A minibinder and its variants against cob(I)yrinic acid a,c-diamide adenosyltransferase

The starting design was a helical minibinder of 70 residues that rested its first, third and fourth helices against cob(I)yrinic acid a,c-diamide adenosyltransferase from Eubacteriales. None of the binders described here was made or assayed; all structures and outcomes were computed.

Target sequence: MTSTLNADKIREQLGLVHLYTGDGKGKTTAAAGLAVRARGSGLSVLFVQFLKSGTSAELEPMRELGIEVVSGQPTGKFVFQMDEKEKEEARVFNEARFREAVIRSREEVDLLVFDEILGAIATGILGEGALLDFLKTKPKHLEVVLTGRDPSDELFLASDYVSEVMMRKHPYETSKTPARPGIEY

Starting design: SFAERYFPEIKRYFLIALDQAEAAGGDPGEIDRKRKEALAAKNAEELAAALNSAPPDVQTRSRDLFWDNR

Co-folded model of the target and the binder:
Amino acid sequence: MTSTLNADKIREQLGLVHLYTGDGKGKTTAAAGLAVRARGSGLSVLFVQFLKSGTSAELEPMRELGIEVVSGQPTGKFVFQMDEKEKEEARVFNEARFREAVIRSREEVDLLVFDEILGAIATGILGEGALLDFLKTKPKHLEVVLTGRDPSDELFLASDYVSEVMMRKHPYETSKTPARPGIEY
Amino acid sequence: SFAERYFPEIKRYFLIALDQAEAAGGDPGEIDRKRKEALAAKNAEELAAALNSAPPDVQTRSRDLFWDNR
Repeated sequence: MTSTLNADKIREQLGLVHLYTGDGKGKTTAAAGLAVRARGSGLSVLFVQFLKSGTSAELEPMRELGIEVVSGQPTGKFVFQMDEKEKEEARVFNEARFREAVIRSREEVDLLVFDEILGAIATGILGEGALLDFLKTKPKHLEVVLTGRDPSDELFLASDYVSEVMMRKHPYETSKTPARPGIEY
Repeated sequence: SFAERYFPEIKRYFLIALDQAEAAGGDPGEIDRKRKEALAAKNAEELAAALNSAPPDVQTRSRDLFWDNR
């Protein structure tokens, strides 16, 4: 009851677009952290990932907190490994994911995260025009987070927060540190 | 292309996935052979050839680590 009333007041203040970009590790982690904060404040969160397998360790705890997580791909291939038929199937799958998220976001979603959507655009499995049109027409009080590298000028201008995570060092280059449970996956 | 632009980073996570497979008890000879092919790759086409011929679990792991750590 009290958290529902607080969410209604908070919801009226929402509506900004966040862009987490840069070449460094941390963009998805920042988006996940904001999703948890929003959920802790009683907001409804839809967390949508592109290109990712849906197996990283943070996703199930997020679901347990009541965050709706949409992730996973029908193949384990990089897009550059795909033939043209597989690329078209990936485009159809990822366009449907985007479209479903847009539909859901018009009803009972306060924060929408599109994790690695810039990667989906960069690999050619999602069109940028559809994203830009959505940002112009989205519900007034829908908060949106976008992650990925190399945003266009149009996307930069459509964003209210733009934060850049820069890779200054990488442990594999310095000490060949392996991928570790709980940290890299 | 995406592969050409991010060739060094894709190579990195392929090498990391090979290290992970070795630690998990994978065939040392096959892993060492693929590591050498990855290190020798001079462009995205050669890297893709090495990746496509790697064990399927290494291929999937390379992709997962790449996207999960960007």

The binder's A3, I10, A48, L51 and F66 gathered around the target's F78 and F80, while its N52 and Q59 hydrogen-bonded to target Q81. Along helix 1, R5, E9 and R12 formed salt bridges with target D150, R149 and E173, respectively. On helix 4, W67 lay against target L51, K52, E116, G119 and T123.

Given S62L and R70N, the starting design was predicted to be roughly matched as a binder. On helix 4, leucine settled against target F78, which serine had only grazed. At the binder's end, asparagine traded a salt bridge with target E116 and a like-charge approach to R149 for hydrogen bonds to both. Gains and losses may have balanced, and neither replacement was kept.

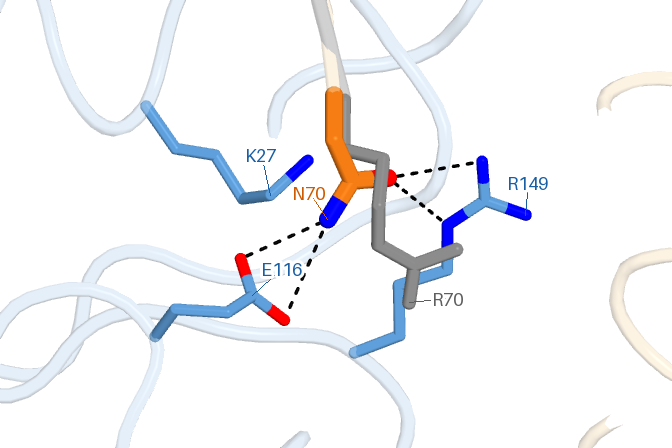
R70N beside target K27, E116 and R149, with the old side chain gray, the new one orange and the target's residues blue. These views use one predicted model apiece and draw its polar contacts as dashes; some don't hold up in repeat predictions, and the text doesn't count them.

When Y6H and L51F were introduced into the starting design, predicted binding improved. Histidine on helix 1 gave up tyrosine's hydrogen bond to target D150 and most of its contact with R149. Phenylalanine on helix 3 stayed against target F78 and Q81 but left F80. These losses did not explain the gain. The mutant became the best design so far.

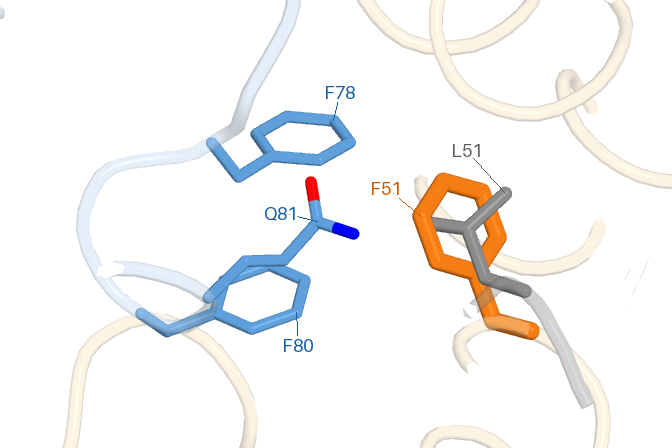
L51F beside target F78, F80 and Q81.

Predicted affinity after L15W and R61V was greatly reduced. Tryptophan on helix 1 met target Y172 as leucine had, but valine on helix 4 lost arginine's contact with target Y185, and binder L65 also parted from that ring. Either the added bulk or the shorter reach could have been responsible, and both replacements were dropped.

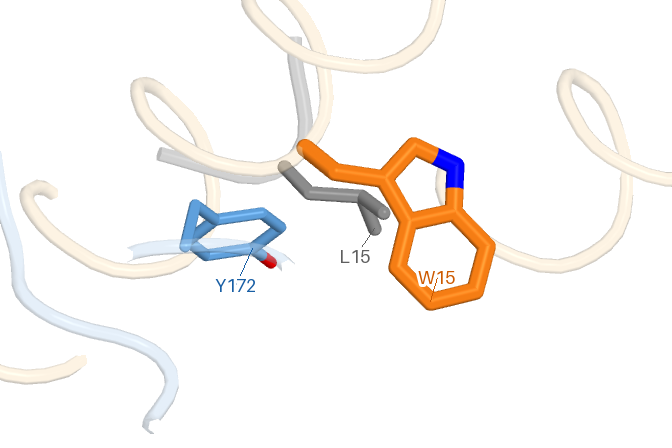
L15W beside target Y172.

With I10F, F66N and R70Y, the modelled complex seemed far more loosely bound. Binder I10 and F66 had touched target F80 and F78, respectively, and R70 had paired with target E116. The mutant could not be placed reliably, so disruption of that packing and charge pairing was only a possible cause.

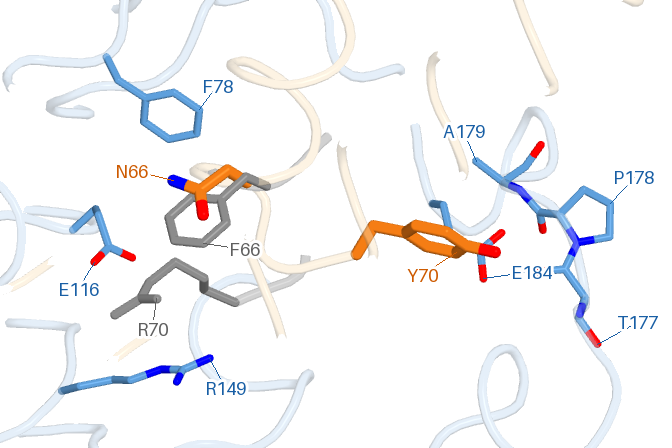
R70Y and F66N, laid onto the earlier design's pose, with target residues including F78, E116 and R149.

If Q20H and N52L were adopted, the best design so far was expected to remain much the better binder. Histidine on helix 1 gained a hydrogen bond to the backbone of target A179 and leaned on Y185. Leucine on helix 3 still touched target Q81 but could not reproduce asparagine's hydrogen bond, a loss that may have outweighed those gains.

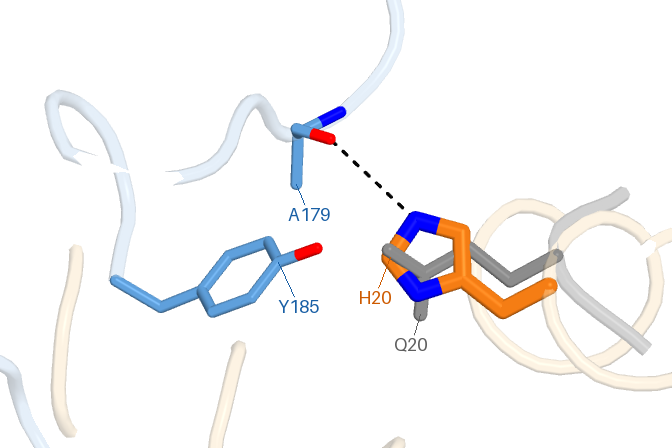
Q20H beside target A179 and Y185.

When E9R and R61F entered the best design so far, computed binding declined sharply. No dependable model of the complex emerged. Binder E9 had paired with target R149, so reversing its charge plausibly brought repulsion, although replacing the arginine that lay on target Y185 may also have mattered.

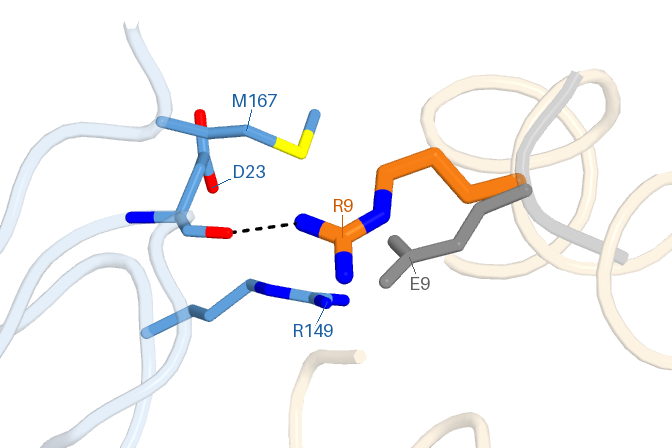
E9R with target D23, R149 and M167.

Affinity after R63S and W67Y, both on helix 4, was predicted to be much lower. Serine retained contact with target F78 but lost arginine's hydrogen bonds to the target backbone at L51 and K77. Tyrosine occupied much of tryptophan's site without reaching target G119 or T123. Either smaller side chain might have loosened the helix's hold.

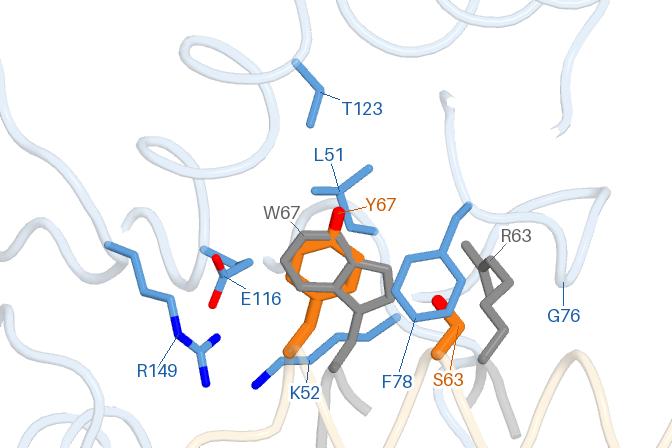
W67Y and R63S with target residues including L51, K52, G76, F78 and T123.

With A48T and F51L, the complex seemed more tightly bound in the prediction. Threonine reached target F80, where alanine had made no lasting contact in the preceding best design, and the restored leucine also regained F80. Better coverage of that ring by helix 3 was a likely reason. Both replacements were carried forward alongside Y6H.

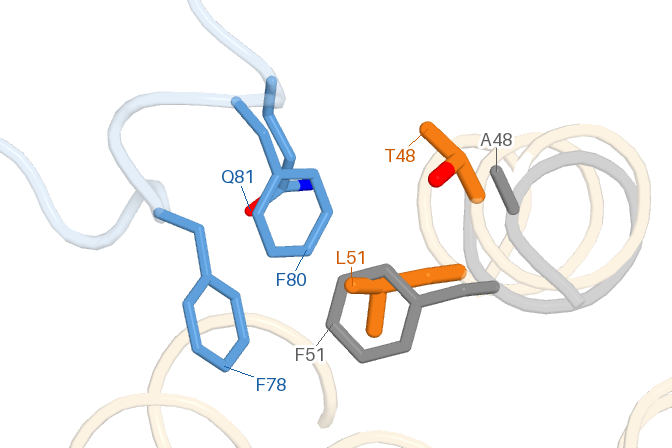
F51L and A48T beside target F78, F80 and Q81.

If T48A and W67Y were made, the mutant was expected to bind about as well as the best design so far. Alanine here touched target F80 and Q81, while tyrosine again missed target G119 and T123 but lay against F78. This tolerance suggested that R63S had caused the earlier large decline, though the backgrounds differed. The binder kept T48 and W67.

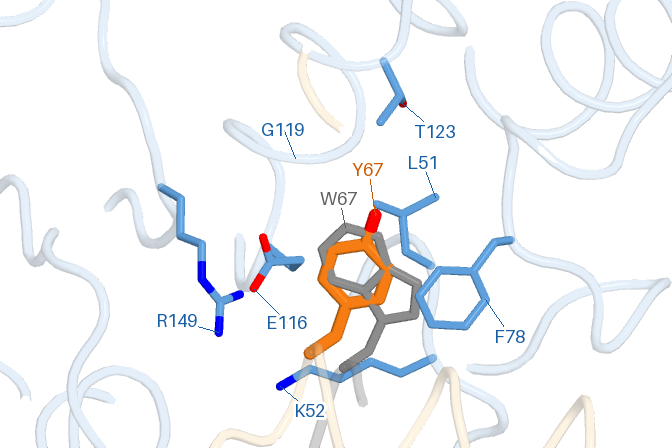
W67Y with target residues including L51, K52, F78, E116, G119 and T123.

When R12K and F66V were introduced, predicted binding declined. Lysine on helix 1 stayed on target Y172 but lost the hydrogen bond to H170 and the salt bridge with E173, perhaps for want of arginine's broad guanidinium group. Valine still met target F78, though with a smaller side chain. Neither replacement was retained.

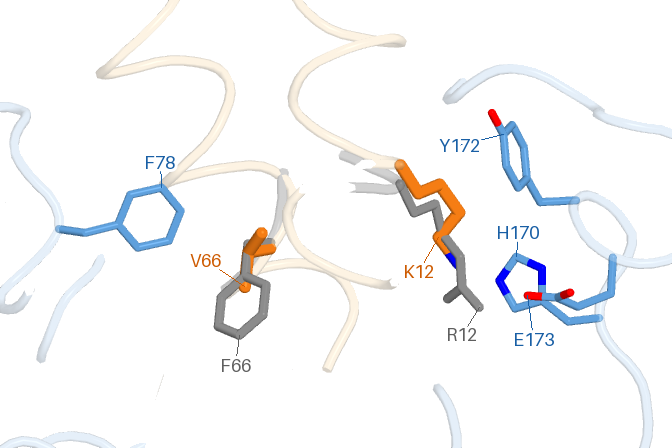
R12K and F66V with target F78, H170, Y172 and E173.

Computed affinity after R5K, K34S and Q59N was improved. Lysine formed a salt bridge with target D150, which arginine had ceased to make in this background. Asparagine on helix 4 preserved the hydrogen bond to target Q81 and added one to the backbone of G76. Position 34, on helix 2, had no persistent target contact in either form. The new polar contacts offered a plausible explanation, but no replacement could be credited alone, and all three were carried forward.

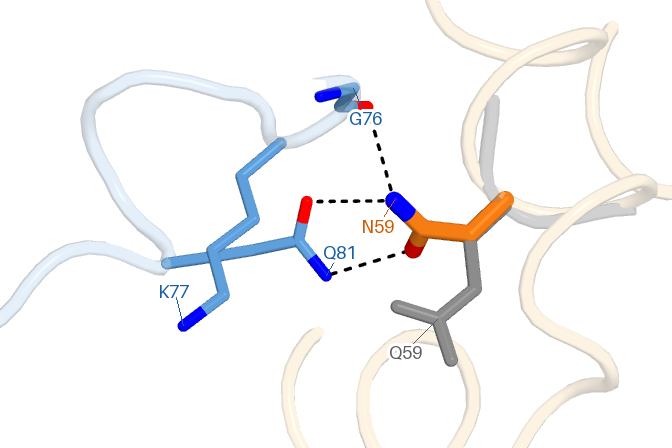
Q59N beside target G76, K77 and Q81.

With R12W, L51Q and D68Q, the modelled complex appeared much more loosely bound. Tryptophan maintained packing against target H170 and Y172 and added P171. Glutamine at binder position 51 only brushed target F78 and F80, and glutamine at 68, on helix 4, exchanged a salt bridge with target K52 for contact with S56. Lost hydrophobic cover and lost charge pairing may both have contributed.

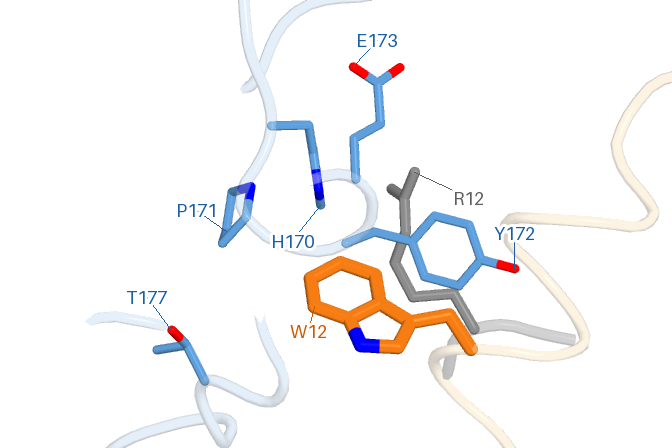
R12W with target residues including H170, P171 and Y172.

If G26N, N59R and D68S went ahead, the best design so far was predicted to stay the better binder. Arginine rested on target Q81 without asparagine's hydrogen bonds, and serine gave up the salt bridge with target K52. These seemed likelier causes than binder position 26, a loop residue with no steady hold on the target before or after.

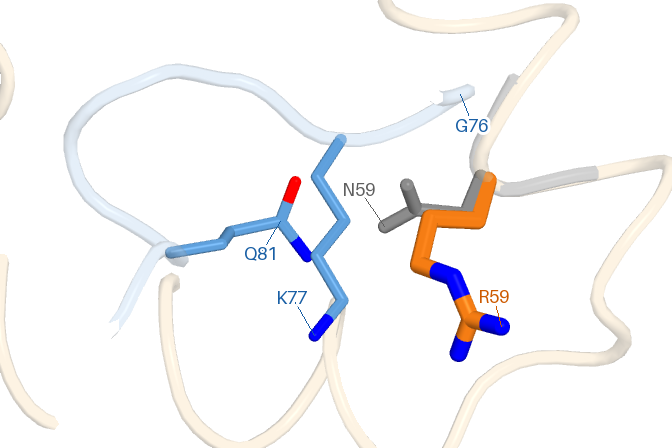
N59R beside target G76, K77 and Q81.

When N59R and R63Q were introduced together, computed binding fell steeply. Arginine at 59 again lacked the hydrogen bonds to target G76 and Q81. Glutamine at 63 bonded to the backbone of target F78 in place of target S53 and the T75 backbone. Helix 4 apparently depended on side chains of suitable length to meet these loops.

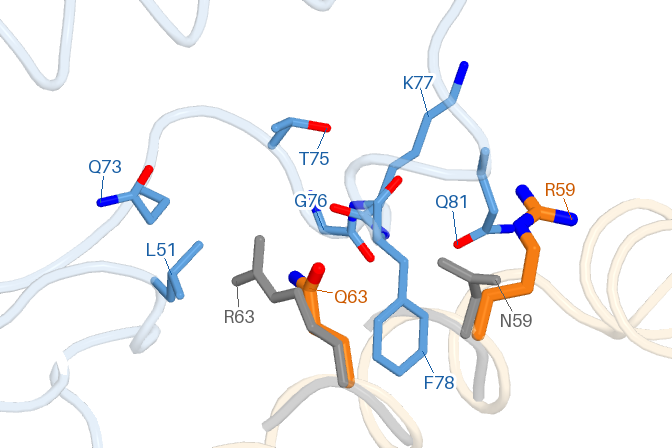
R63Q and N59R with target residues including T75, G76, K77, F78 and Q81.

Expected affinity after Q20A, N52E and F66W was greatly reduced. Alanine touched target A179 but lost glutamine's hydrogen bond to its backbone, and tryptophan lay on target F78 as phenylalanine had. Glutamate scarcely met target Q81. As with N52L, a large decline accompanied the loss of that hydrogen bond, though neither mutant isolated it.

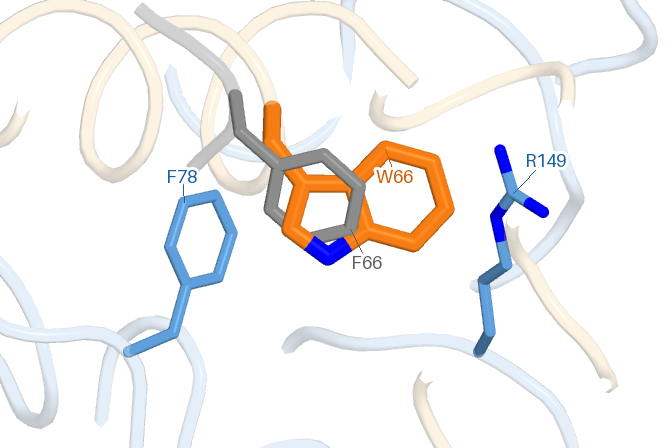
F66W with target F78 and R149.

The best design overall carried R5K, Y6H, K34S, A48T and Q59N. It was predicted to bind far better than the start, and its interface was modelled with confidence.

Final design: SFAEKHFPEIKRYFLIALDQAEAAGGDPGEIDRSRKEALAAKNAEELTAALNSAPPDVNTRSRDLFWDNR

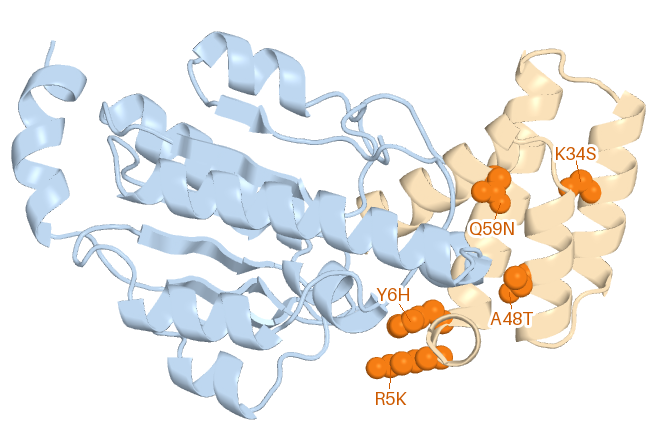
The whole final complex, with the target pale blue, the binder pale orange and the side chains that differ from the start as orange spheres.

For this target, the predictions favored hydrophobic cover over F78 and F80, supplied by binder I10, L51 and F66 with a small residue at 48. They also favored an aromatic residue at binder position 67, where tyrosine was tolerated alongside T48A. Around this core they preferred short amides at binder positions 52 and 59 facing target Q81, and arginines at 12, 61 and 63 reaching target Y172, Y185 and the loop around G76, respectively. Binder K5, E9 and D68 supplied the charges opposite target D150, R149 and K52. Since every mutant combined replacements, these preferences remained inferences. The changes to avoid, by prediction, were reversing or removing paired charges at binder positions 9 and 68, putting polar residues at 51 or 66, and giving up the hydrogen bonds made from 52, 59 and 63.